# Tuning a minibinder against RraB

The target is the ribonuclease E inhibitor RraB from Duganella.

Target sequence: MFSNMRKNAPWKVDGPLLWGYFFDGQDRKKLEQLAAELNGKGYGTVGINAQQDKLVLHVEKVETHTPASLDDRDQEFYAVAERYGVFYDGMDVGPAVAPAK

Starting binder: SRSRSVRLPDGVWVDSFERPSGLSEVRVMMRLDDPRYDRIVAALERRLGEPVEGPWFRESRERDRIIPYIAIVFYIDPDRVDAAIEAVRRAL

The predicted pose of the binder on its target:
């Protein structure tokens, strides 16, 4: 993640950024329960999107990561996904400035 | 919420979902090293008549591997989402 951002991002990569996190599941109720737990930890729910063969929970948070803290977040989210019987599918990142829309 | 995922040829896909504003957030996803990124941006900006955001970066966790992706992100009226998807398809 950080090597790709440092090479290619037209925005600053150090400091607060908009981080998105994705969880795949078959049970909307499990994904909603996961979203509620994450909301209590400061994550906002973007939505639960239907894909061809799965549902995808998308949550987001403006936060600062280092390579080490991002790895720790991956381990945290693998563990929480296991508790809900869903799959942690990874993350995205963009500039912290909220879209005007 | 109204959400869609549309697969396009050659490892490109489009996700869209409605934001609280009533606009659709649209994400055009491709592999990090896809050489068509700039061509797709140009096609979208020409079709939409407004700039798009990007690159945003994504890493997918597929089994025991990390797959890096890049995204073009924009916000449009829901009625324009199909036209945007078609503009991407024609640019491939």
């Amino acid at each position: 993640m950080f090597s790709n951002m440092r090479k290619n991002a037209p925005w600053k990569v150090d400091g607060p950024l908009l981080w998105g996190y994705f969880f795949d599941g078959q049970d909307r109720k499990k994904l909603e329960q996961l979203a509620a737990e994450l909301n209590g930890k400061g994550y906002g729910t973007v939505g639960i999107n239907a894909q061809q063969d799965k549902l995808v929970l998308h949550v987001e948070k403006v936060e600062t990561h280092t390579p080490a803290s991002l790895d720790d977040r991956d381990q945290e989210f693998y563990a929480v996904a296991e508790r809900y019987g869903v799959f942690y599918d990874g993350m995205d990142v963009g500039p912290a400035v909220a879209p005007a829309k | 919420s109204r959400s869609r995922s549309v697969r396009l040829p050659d490892g490109v896909w489009v996700d869209s979902f409605e934001r609280p504003s009533g606009l659709s957030e649209v994400r055009v996803m491709m592999r990090l090293d896809d050489p068509r990124y700039d061509r797709i941006v140009a096609a979208l900006e020409r079709r939409l008549g407004e700039p798009v955001e990007g690159p945003w970066f994504r890493e997918s966790r597929e089994r025991d591997r990390i797959i890096p992706y890049i995204a073009i992100v924009f916000y449009i009226d829901p009625d324009r989402v199909d036209a945007a998807i078609e503009a991407v398809r024609r640019a491939l």

All structures and binding effects here are computed, and none has been measured.

## The strands facing target D92 and a nearby loop

R27I yields a binder predicted to grip the target less firmly than the starting design. R27, on the binder's third strand, forms a salt bridge with target D92. Isoleucine is short and uncharged and finds no lasting contact, so the lost charge pair is the likely cost.

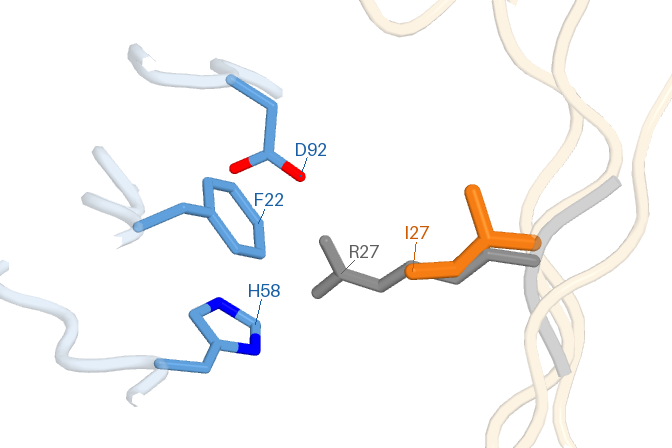
R27I near target F22, H58 and D92, with the old side chain gray, the new one orange and target residues blue. The close-ups each come from a single predicted structure, whose polar contacts are dashed; the description keeps to bonds found in a majority of the models.

The R58G mutant is expected to bind about as strongly as the start. R58, on the binder's fourth strand, lies against target F22 and D92, whereas glycine only grazes M1, M91 and D92. Binder R27 picks up the F22 contact, which may compensate. The substitution is not kept.

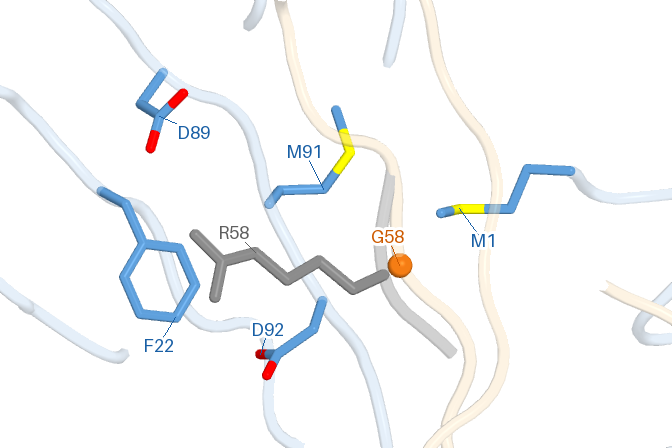
R58G beside target M1, F22, D89, M91 and D92.

With L32I, the binder is predicted to be neither tighter nor weaker. Both side chains rest against target N4 from a binder loop, so changing the branching makes little apparent difference. Leucine stays.

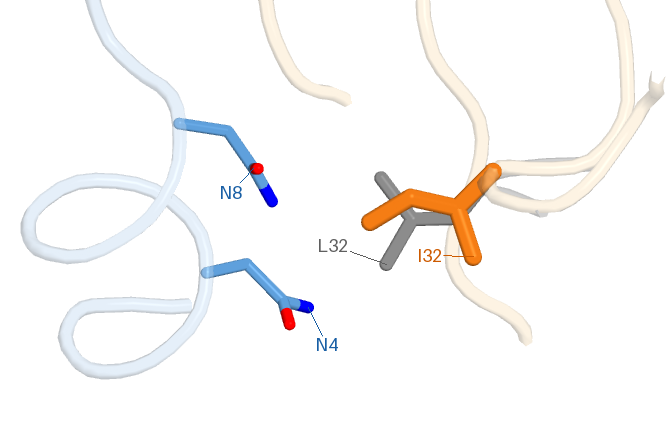
L32I beside target N4 and N8.

R58I basically leaves predicted binding where it is. Isoleucine still touches target D92 but no longer reaches F22. As with glycine, the result suggests that R58's charge and length are dispensable, though the working design retains it.

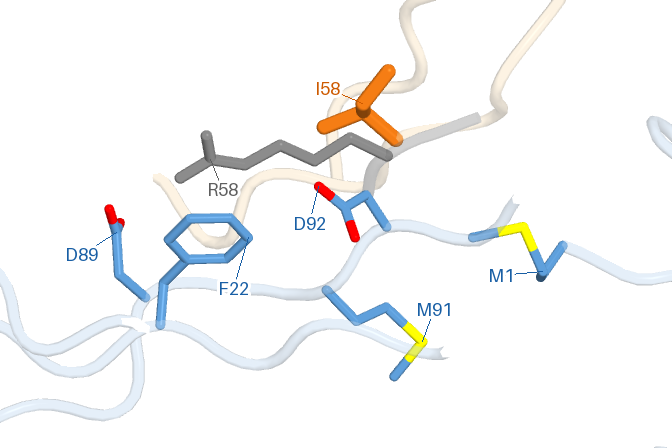
R58I with target M1, F22, D89, M91 and D92.

R27Y is a predicted impairment. Tyrosine merely brushes target H58 and D92, and binder P55 loses its backbone hydrogen bond to target W11. That bond also disappears without penalty in R58G and R58I, so the missing salt bridge is the better suspect.

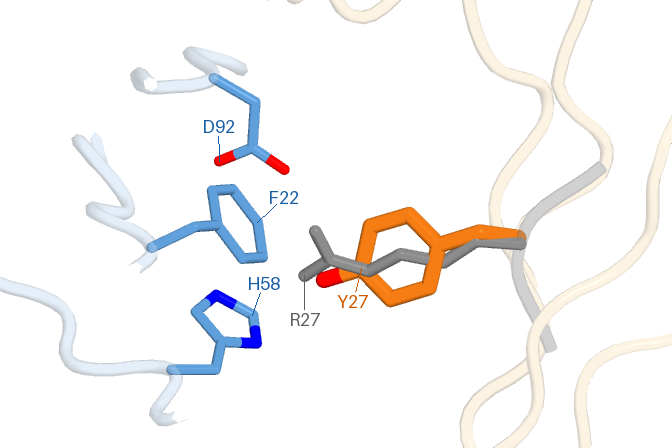
R27Y near target F22, H58 and D92.

## The fourth strand and its flanking loops

R61F gives a binder expected to hold the target more firmly. In the loop after the fourth strand, R61 forms a salt bridge with target D74 and lies along Y88, D89, G90 and M91. Phenylalanine gives up the charge pair but still touches all of these, keeps the backbone hydrogen bond to D89, and adds Y78. A ring seems to suit this partly aromatic patch better than a flexible, charged chain. R61F enters the working design.

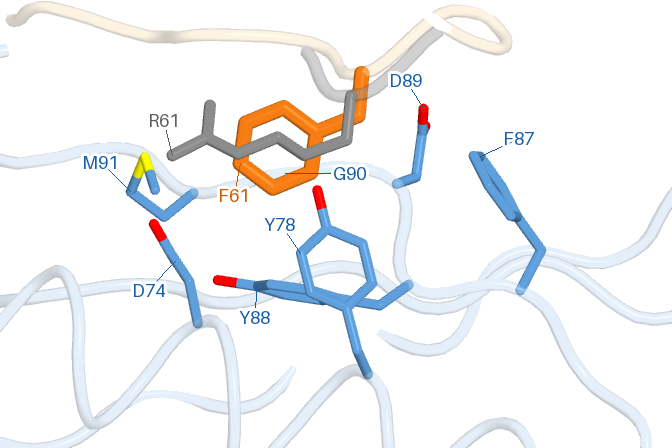
R61F among target D74, Y78, F87, Y88, D89, G90 and M91.

The G54P mutant is predicted to bind more strongly than that working design. In the loop before the fourth strand, glycine hardly reaches target P10, while proline settles against W11. Proline may also stiffen the approach to the strand. Binder F57 loses contact with target M1 and M5, but binder E59 gains a hydrogen bond to target N4. G54P is carried forward.

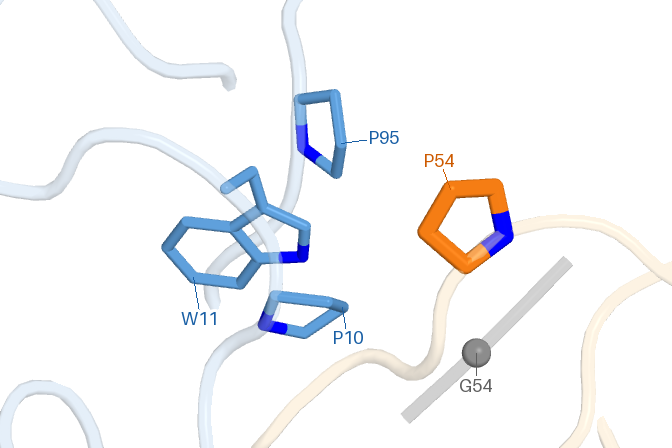
G54P beside target P10, W11 and P95.

Once F57D is introduced, the binder is predicted to be far weaker. F57, on the fourth strand, nestles against target N8, A9 and W11 while its backbone hydrogen-bonds to V93. The mutant cannot be placed reliably on the target, so its contacts are unknown. Presumably a small, charged group is a poor replacement for a ring sheltered beside tryptophan.

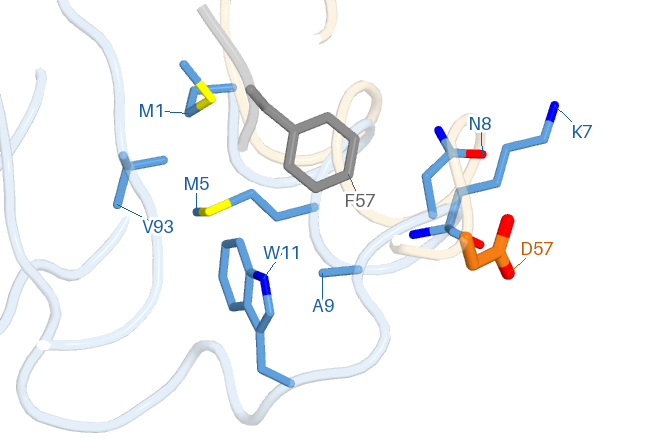
F57D laid onto the earlier design's pose, with target M1, M5, K7, N8, A9, W11 and V93.

## Across the binder's first three strands

R4L moves predicted binding neither up nor down. R4, on the first strand, only skims target N49, and leucine makes no persistent contact. The position looks peripheral and stays arginine.

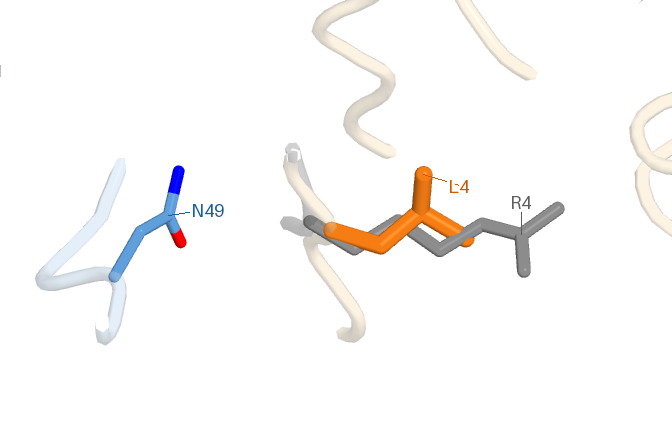
R4L near target N49.

R27Q is computed to be a large impairment. Glutamine is polar but neutral, and the salt bridge to target D92 shrinks to a faint touch. Hydrophobic, aromatic and neutral polar replacements have now all fallen short, which points to a need for positive charge with arginine's reach. The contacts do not clearly explain why glutamine costs the most.

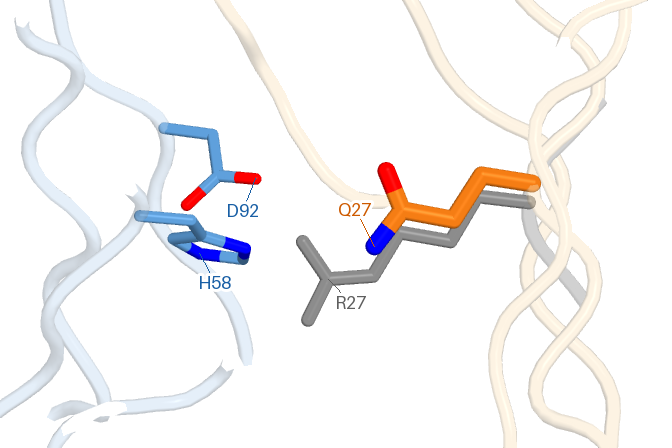
R27Q near target H58 and D92.

R19Y yields a binder with a looser predicted grip than the working design. R19, on the second strand, pairs with target E60, whereas tyrosine lies against V46 and K101. Binder E53 also loses its salt bridge to target K101. New hydrogen bonds from binder S3 and S21 to the target backbone apparently cannot repay these losses.

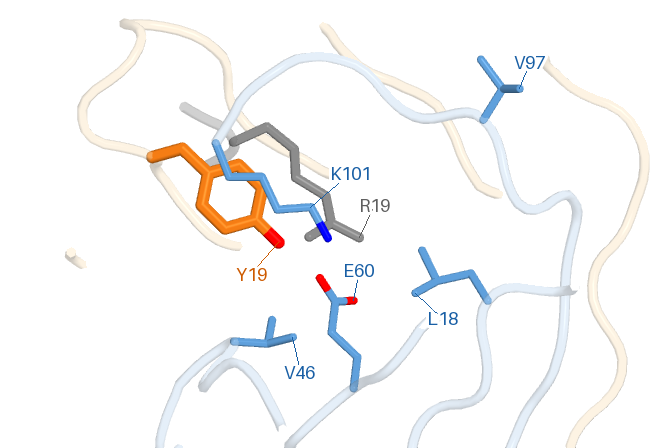
R19Y among target L18, V46, E60, V97 and K101.

The S3A mutant is expected to bind about as well as the working design. Serine, on the first strand, makes only glancing contact with target N49, and alanine sits a little more snugly against it. The hydroxyl seems to matter little here, and the substitution is not adopted.

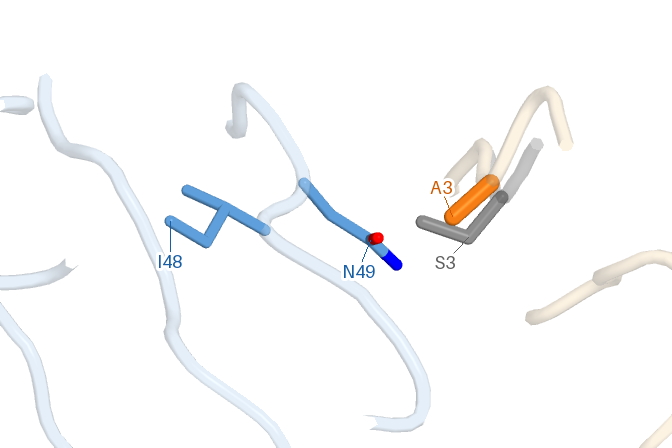
S3A beside target I48 and N49.

With R19F, the binder is expected to become much weaker. Like tyrosine, the ring meets target V46 and K101, abandons target E60, and displaces binder E53's pairing with K101. Salt bridges appear elsewhere, from binder E25 to target K101 and binder R58 to target D89, without rescuing it. Both aromatic mutants suggest that E60 needs a positive partner, though the contacts leave phenylalanine's larger penalty unexplained.

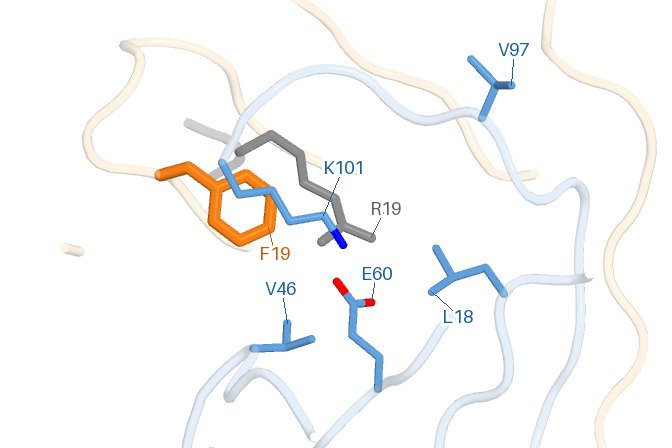
R19F among target L18, V46, E60, V97 and K101.

## The charged residues and loops around the interface

R58E pushes predicted binding downward. Glutamate loses arginine's contact with target F22 and puts a negative charge close to target D92. The salt bridge from binder R19 to target E60 also goes. Since glycine and isoleucine are tolerated here, repulsion is a likelier cause than the absence of arginine.

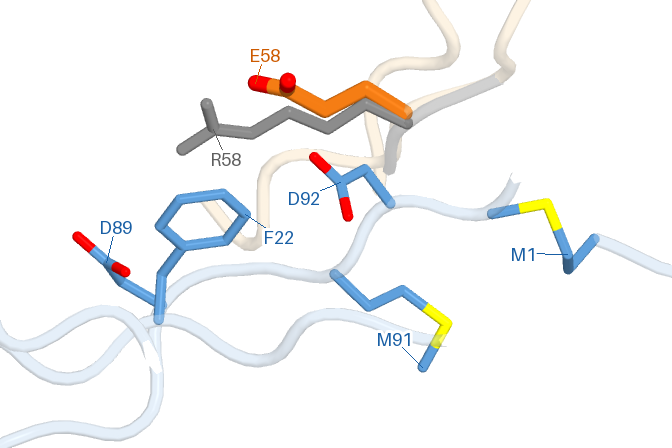
R58E with target M1, F22, D89, M91 and D92.

P54F is a predicted setback. Phenylalanine leaves target W11 for P95 and P99, and the links from binder E53 to target K101 and binder E59 to target N4 are lost. Glycine and phenylalanine both trail proline, so its fit against W11 or its rigidity seems to count for more than bulk.

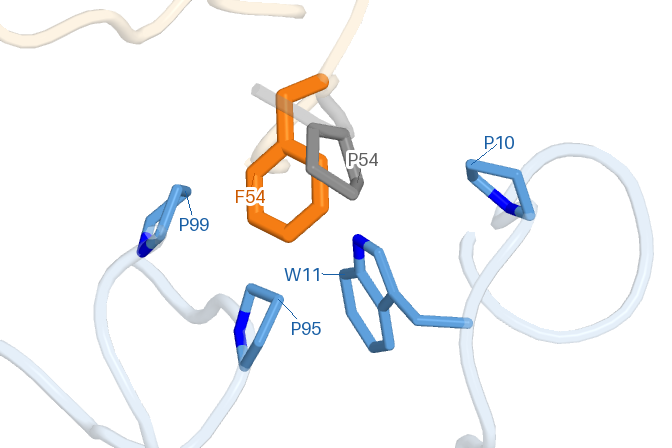
P54F near target P10, W11, P95 and P99.

E25R produces a binder predicted to grip more firmly than the working design. E25, on the third strand, has no stable target contact, but arginine forms a salt bridge with target E60. Binder R19 gives up that role and hydrogen-bonds to the backbone of target K101, while binder Y75 gains target V97. The benefit plausibly comes from keeping E60 paired while freeing R19 and removing a nearby negative charge. E25R joins the working design.

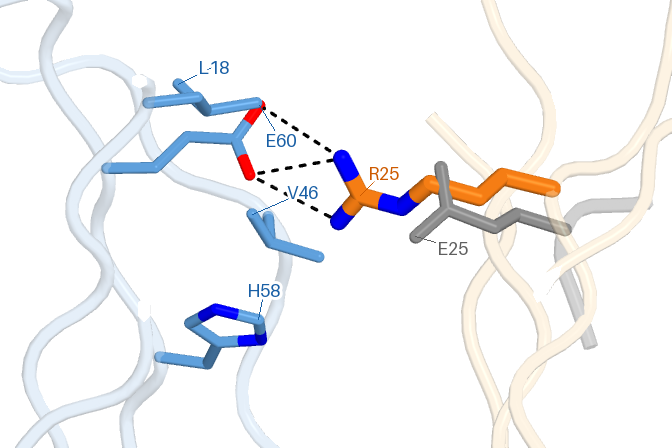
E25R with target L18, V46, H58 and E60.

The E53L mutant is predicted to bind far less strongly. E53, in a binder loop, forms a salt bridge with K101 at the target's C-terminus, and leucine holds no regular contact. Binder S60 also loses its hydrogen bond to target D89, and binder Y75 leaves target V97. The charge pair may help hold the target's tail in place.

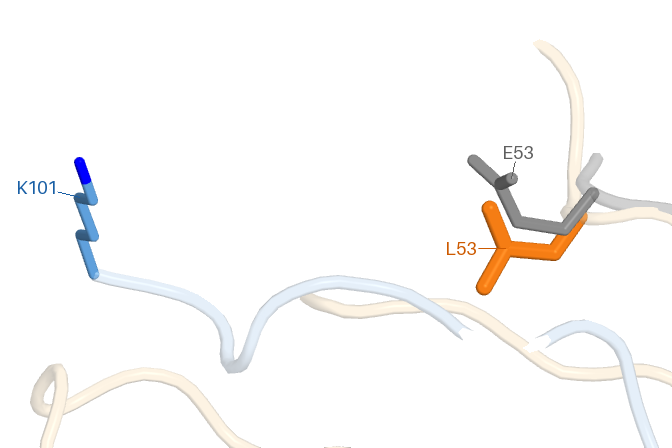
E53L near target K101.

After F61Y, the binder is predicted to be neither stronger nor weaker. Tyrosine covers the same patch as phenylalanine and adds a hydrogen bond to target D74. That bond may only offset the cost of removing water from the polar groups. Phenylalanine stays.

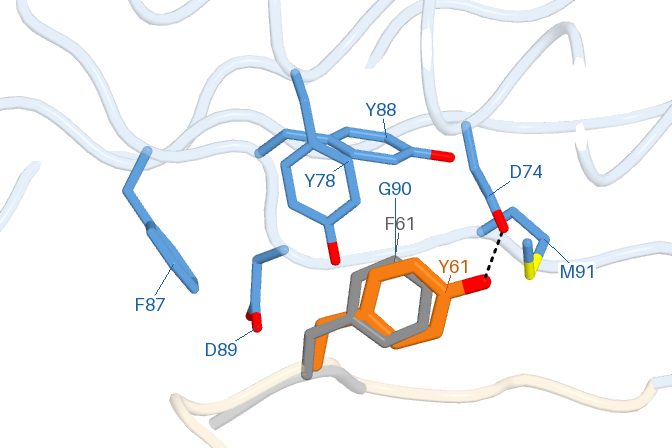
F61Y among target D74, Y78, F87, Y88, D89, G90 and M91.

## The whole interface

The best design carries E25R+G54P+R61F and is predicted to bind far better than the start, with a confidently modelled interface.

Final binder: SRSRSVRLPDGVWVDSFERPSGLSRVRVMMRLDDPRYDRIVAALERRLGEPVEPPWFRESFERDRIIPYIAIVFYIDPDRVDAAIEAVRRAL

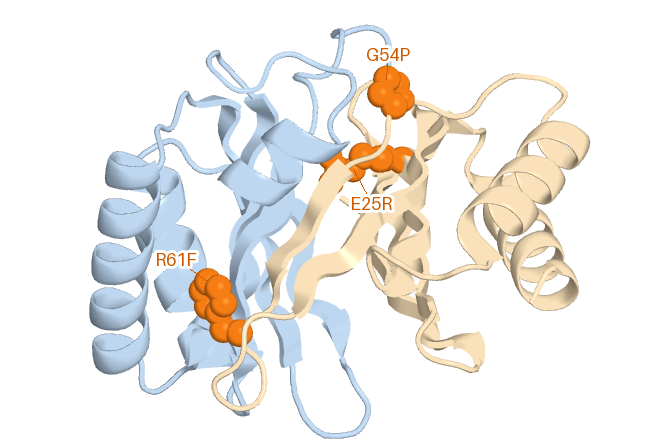
The final complex, with the target pale blue, the binder pale orange and the side chains that differ from the start as orange spheres.

The predictions favor a binder whose fourth strand and following loop pair with the target backbone at V93, M91 and D89. Binder F57 appears to anchor this stretch beside target W11, with proline preferred at binder 54 and either phenylalanine or tyrosine at 61, against target Y78 and Y88. Binder W56 covers target L18 and V93 through P95, but its importance is untested.

Around that core, the predictions favor complementary charges: binder R27 for target D92, R25 for target E60, and E53 for target K101. Arginine also beats aromatics at binder 19, at least before R25 is present. Binder positions 3, 4 and 32 tolerate the substitutions tried, and 58 accepts glycine or isoleucine. The changes to avoid are neutral residues at binder 27 or 53, acidic ones at 57 or 58, and a bulky aromatic ring at 19 or 54.